The target is a C-terminal transcriptional regulatory protein sequence from Eubacteriales: MNPIINRKQDILYKDLAVDLTAHRVSRAGHELLLTPREFALLAVLVTHCDTALSRSQLLEAAWGYAFIGESRTVDVHINRLRRKLGLQNDIQTVYKVGYRLNSAN

The starting binder is a 118-residue nanobody: QGQLVESGGGLVQPGGSLRLSCADAGDFSINSVMAWYRQAPGKERELVARIALVGFANYADFVKGRFTISRDNAKSTLYLQMNSLKPEDTAMYYCARRRVLAGGTLYWGQGTRVTVSA

Modelled complex:
Amino acid sequence: MNPIINRKQDILYKDLAVDLTAHRVSRAGHELLLTPREFALLAVLVTHCDTALSRSQLLEAAWGYAFIGESRTVDVHINRLRRKLGLQNDIQTVYKVGYRLNSAN
Amino acid sequence: QGQLVESGGGLVQPGGSLRLSCADAGDFSINSVMAWYRQAPGKERELVARIALVGFANYADFVKGRFTISRDNAKSTLYLQMNSLKPEDTAMYYCARRRVLAGGTLYWGQGTRVTVSA
């Protein structure tokens, strides 16, 4: 019997490995600690790389919220991701639109 | 784009339980927010529950505590466990999908009927 069935593979973003099944992110084999909300936001960003996502899109896709009254929470969590993962130059604020995770050139 | 097919509806007594299922032959991956909506006769379609890509769920105030939404991405299936059913829960229940990048369009199933009566 196979002990692991239908396990999804890691999503790789530069040197980060994002395991959507285990809800873990690692760099060079070392886990980086995220809260469940931080991980969910990261998961949406890495699956939609190079696409600017509005705060309402991020709220719904990451946390299942309706479009009302929660946009500041996105900003707080984006800043936490930038700090915890060293993505200050990778997660771009797109003025009047939202946020985008850039692929490297 | 695949079809959403709901099942599990039926006639149940007050206080009873039903489990609704929604099969999606399309892209039921991490790219879609899934939801259950309901529509009683003569009323507008209303959100029941919504589940985000990695499992965060939100519920309408009227169903909080009685219903549980869940998703199994490997099986492309959405569930709604409905407990402590009341006559006011009688409605057509619809599965819905929204892909993040598809312009926010909701794609609807055909619905499954739930009737709660003595």

The site is largely helical. The binder's CDR2 loop lies across target Pro36, Ala40 and the stretch from Ala61 to Tyr65. CDR3 meets target His48, Gln57 and Glu60, while CDR1 reaches target Leu20 and Thr47. Numbering runs sequentially along each chain, without an antibody scheme. All structures and binding outcomes here are computational estimates, and none has been measured. Each variant is built on, and compared with, the best design so far, called the template.

Carrying L101T, the modelled complex appears more stable than the starting one. In CDR3, Leu101 rests against target His48 and Thr51, whereas threonine only grazes His48 and Gln57. Binder Val100 gains contact with target Leu53, so the smaller side chain may let its neighbor settle in. Thr101 joins the template.

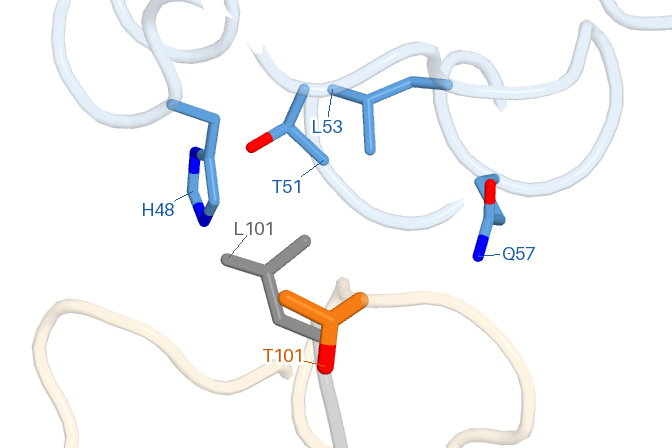
L101T beside target His48, Thr51, Leu53 and Gln57, with the old side chain gray, the new one orange and target residues blue. The close-ups each come from a single predicted structure, whose polar contacts are dashed; the text goes by what most predictions agree on, which may be fewer bonds.

With A52V, the binder's predicted hold loosens. Ala52 in CDR2 fits against target Ala62 and Trp63, while valine meets Ala61 instead. Binder Leu53 loses its backbone hydrogen bond to target Ala61, and binder Arg50 its salt bridge to target Glu60, suggesting that the added bulk shifts the loop in this template.

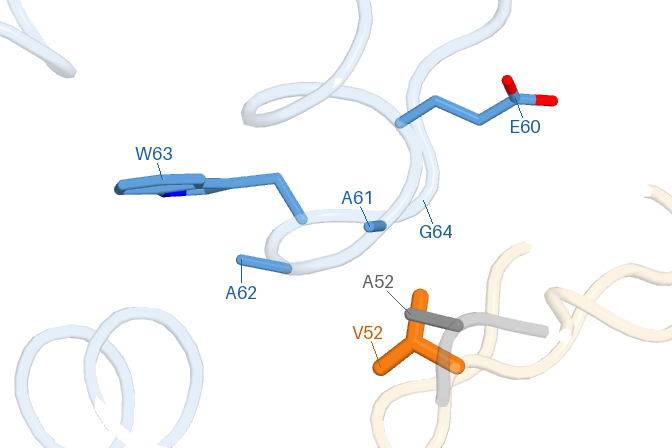
A52V beside target Glu60 through Gly64.

The calculations indicate that F28I is roughly neutral toward complex formation. Neither side chain at this CDR1 position keeps a lasting contact with the target, and the template retains Phe28.

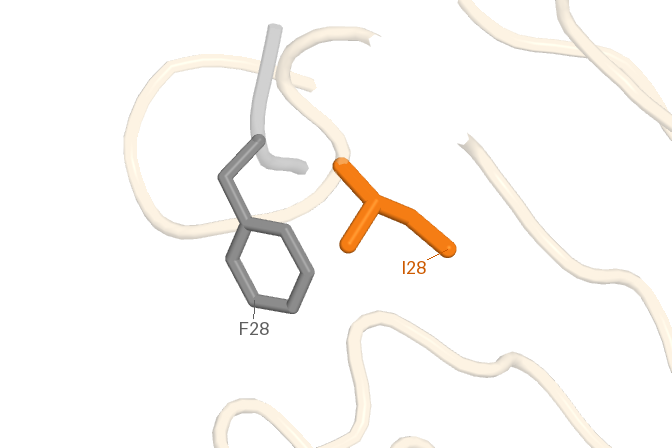
F28I, with the old binder laid onto the new pose and no target residue close enough to draw.

With S29F, the binder is predicted to bind more tightly. Neither serine nor phenylalanine at this CDR1 position touches the target consistently, so the contacts do not explain the gain. Phe29 is carried forward.

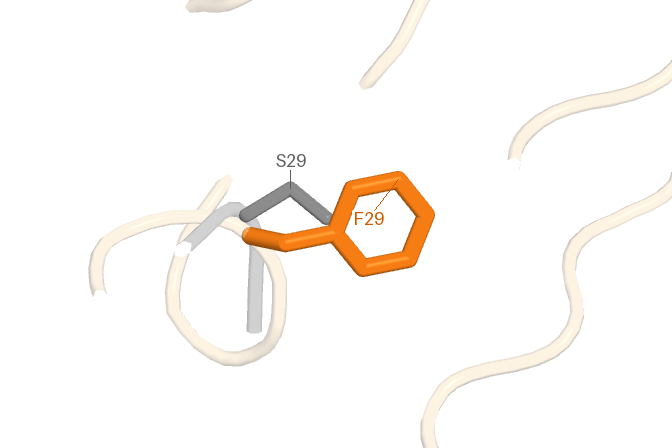
S29F, with no target residue close enough to draw.

For predicted binding, A52L is very harmful. Leucine keeps alanine's contacts with target Ala62 and Trp63 and adds Gly64, and binder Val54 gains contacts too. However, binder Val33 and Arg50 both let go of target Glu60, and Arg50 also leaves Gly64. The longer side chain may crowd its neighbors off the surface.

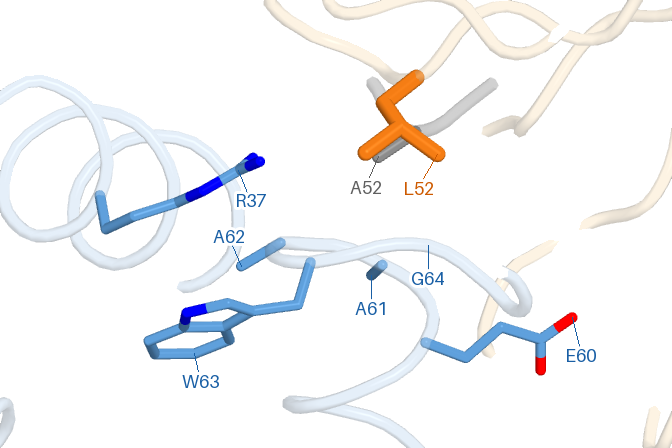
A52L beside target Arg37 and Glu60 through Gly64.

Carrying R50F, the computed complex looks less stable than the template's. Arg50 in CDR2 forms a salt bridge with target Glu60 and leans on Gly64. Phenylalanine touches both but cannot pair with the acid's charge, a loss that seems to outweigh a new hydrogen bond from binder Asn31 to the backbone of target Thr47.

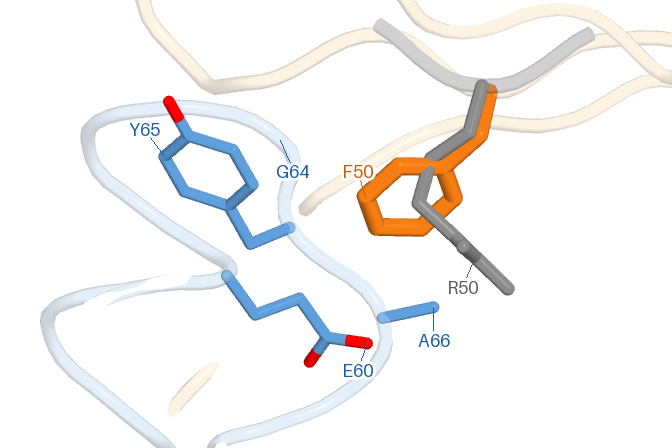
R50F beside target Glu60, Gly64, Tyr65 and Ala66.

With V100Y, the modelled hold loosens sharply. Val100 in CDR3 nestles among target His48, Leu53 and Ala61, and its backbone hydrogen-bonds to Gln57. Tyrosine keeps only His48 and Ala61, and binder Leu53 loses its packing against target Ala61. The ring is probably too large for a niche that suits valine.

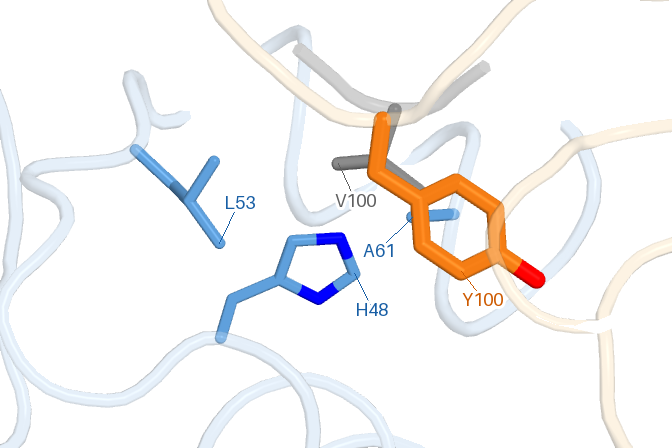
V100Y beside target His48, Leu53 and Ala61.

The calculations indicate that N31V+L53V strongly disfavors complex formation. In CDR1, position 31 trades target His48 for Thr47 and loses its polar amide. In CDR2, Val53 keeps the backbone hydrogen bond to target Ala61 and adds contact with Val44. Other contacts form nearby, but binder Arg50 leaves target Gly64 and binder Val100 leaves target Leu53. Neither replacement can be blamed alone.

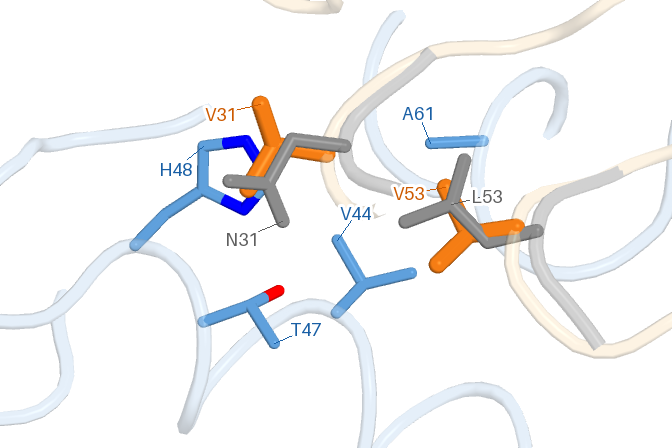
N31V+L53V beside target Val44, Thr47, His48 and Ala61.

With R50H, the binder is expected to bind less tightly. Histidine hydrogen-bonds to the backbone of target Gly64 and touches Tyr65, but the salt bridge to Glu60 disappears, as does binder Val100's contact with target Leu53. As with phenylalanine, giving up a long, positive side chain near an acid is a plausible cost.

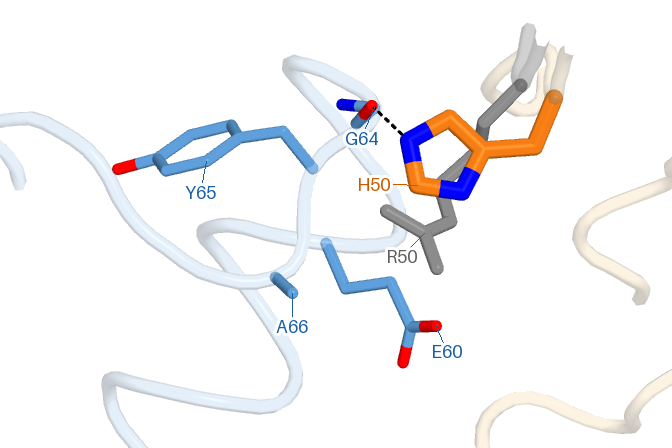
R50H beside target Glu60, Gly64, Tyr65 and Ala66.

For predicted binding, I30L+A52I is beneficial. Ile30 in CDR1 has no lasting contact in the template, whereas Leu30 reaches the hydrophobic target Leu20. Position 52 shifts from target Ala62 and Trp63 to Ala61 and Ala62. Binder Asn31 gains a hydrogen bond to the backbone of target Thr47, and binder Leu53 meets target Ala43. These gains seem to offset binder Arg50 leaving target Glu60 and Gly64 for Tyr65. Both replacements enter the template, with the credit unresolved between them.

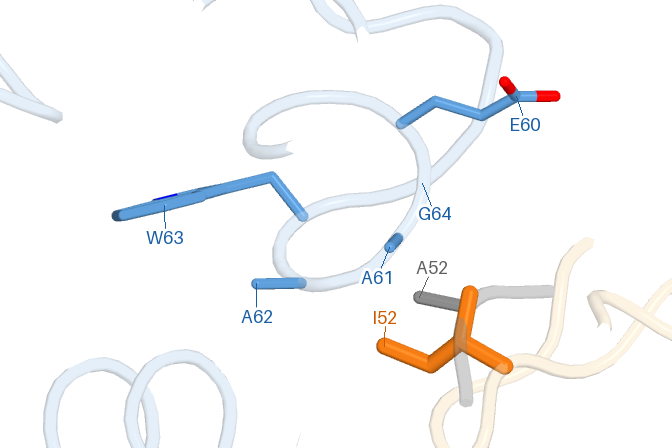
A52I beside target Glu60 through Gly64.

Carrying V54W, the modelled complex appears far less stable than the template's. Val54 in CDR2 sits against target Phe39 and Ala40, with its backbone hydrogen-bonded to His23. The tryptophan variant cannot be placed reliably on the target, so its contacts are unknown, though the large ring may simply not fit against the helix.

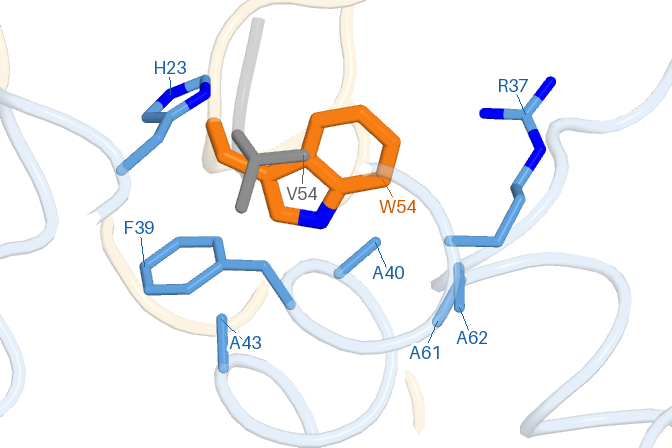
V54W with target residues including His23, Phe39, Ala40 and Ala43.

With I52M, the predicted hold weakens greatly. Ile52 lies against target Ala61 and Ala62, while methionine yields no dependable binding arrangement. Together with the leucine result, this hints that the position has little room for side chains that extend farther from the backbone.

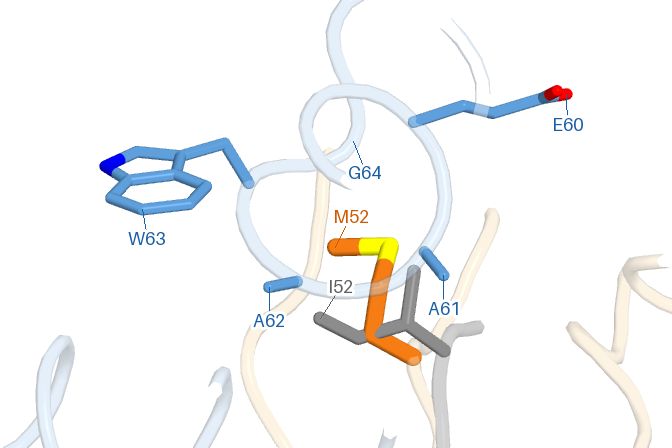
I52M with target Glu60 through Gly64.

The calculations indicate that I52Y+V54N strongly disfavors complex formation. A bulky ring replaces the isoleucine facing target Ala61 and Ala62, and a polar amide replaces the valine facing Phe39 and Ala40. Either could upset this nonpolar patch, but the variant's placement is too uncertain to read contacts from.

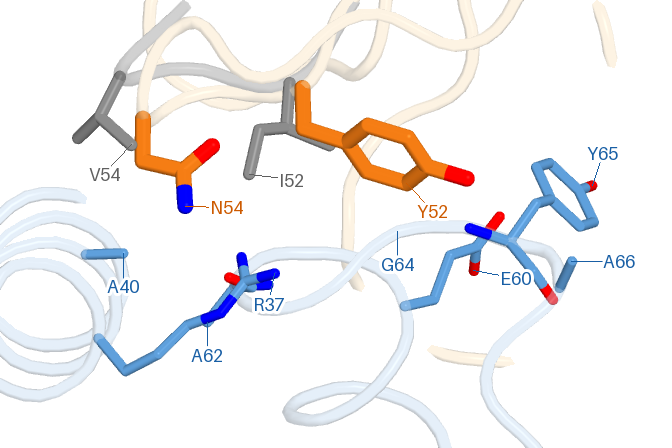
I52Y+V54N laid onto the earlier design's pose, with target residues including Arg37, Ala40, Glu60 and Ala62.

With L30H, the binder is predicted to bind far less tightly. Histidine loses leucine's contact with target Leu20, and binder Asn31 loses its hydrogen bond to target Thr47. New CDR2 contacts do not compensate. A hydrophobic residue here may be what anchors this part of CDR1.

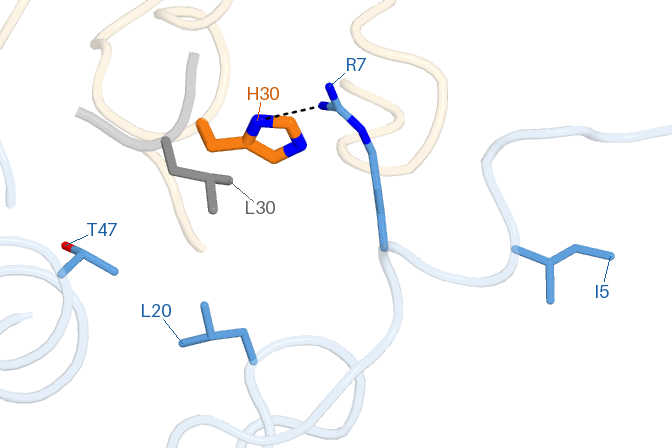
L30H with target Ile5, Arg7, Leu20 and Thr47.

For computed binding, N31S+V54T is very harmful. Ser31 still touches target His48 but lacks asparagine's hydrogen bond to the Thr47 backbone. Thr54 preserves valine's contacts with target His23, Phe39 and Ala40, while bringing a hydroxyl to a largely nonpolar surface. The lost bond, the added polarity or both could be responsible.

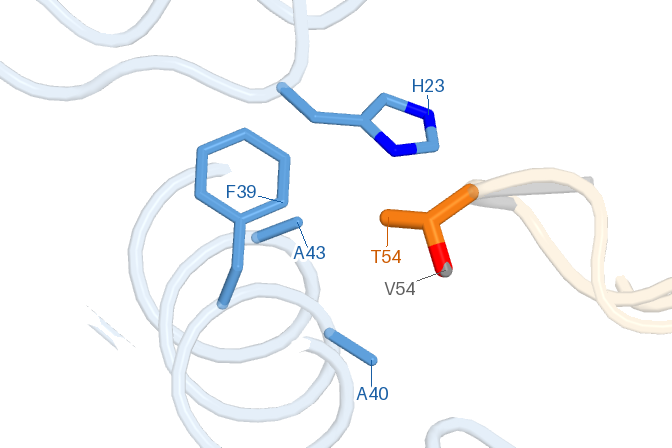
V54T beside target His23, Phe39, Ala40 and Ala43.

Carrying I52V, the modelled complex appears more stable than the template's, and Val52 is kept. Valine retains target Ala61 and gives up Ala62, while binder Phe56 trades target Arg37 for Trp63. Trimming one carbon may let these aromatic side chains meet. Valine fares worse than alanine in the earlier template, but both the comparison and the surrounding sequence differ here, and alanine is not retested.

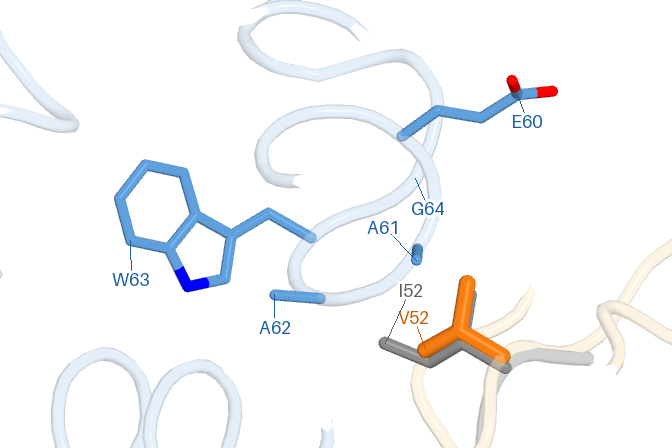
I52V beside target Glu60 through Gly64.

The best design overall carries S29F+I30L+A52V+L101T and is predicted to bind far better than the start, with a confidently modelled interface: QGQLVESGGGLVQPGGSLRLSCADAGDFFLNSVMAWYRQAPGKERELVARIVLVGFANYADFVKGRFTISRDNAKSTLYLQMNSLKPEDTAMYYCARRRVTAGGTLYWGQGTRVTVSA

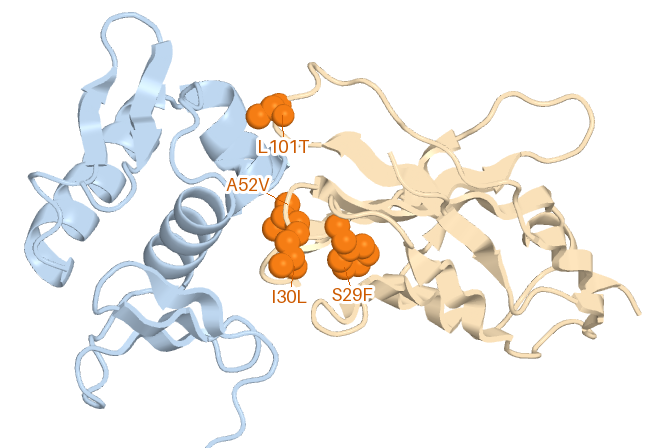
The whole final complex, with the target pale blue, the binder pale orange and side chains that differ from the start as orange spheres.

Against this target, the predictions favor closely fitted hydrophobic side chains supported by a few polar links. In CDR1, that means leucine at 30 against target Leu20, beside an Asn31 that hydrogen-bonds to the target Thr47 backbone. In CDR2, it means a compact residue at 52 by target Ala61, Leu53 against target Ala43 and Thr47, a small nonpolar Val54 on target Phe39 and Ala40, and an aromatic Phe56 among target Pro36, Ala40 and Trp63. In CDR3, Val100 fills the niche by target His48, Gln57 and Ala61, and Arg98 pairs with target Glu60.

The predictions also favor binder Phe29 and Thr101, and arginine over phenylalanine or histidine at 50, though none of these is a main contact in the final complex. They disfavor leucine or methionine at 52, large rings at 54 or 100, and histidine at 30. Polar residues at 54 and replacements of Asn31 also look risky, but are only tested alongside other changes.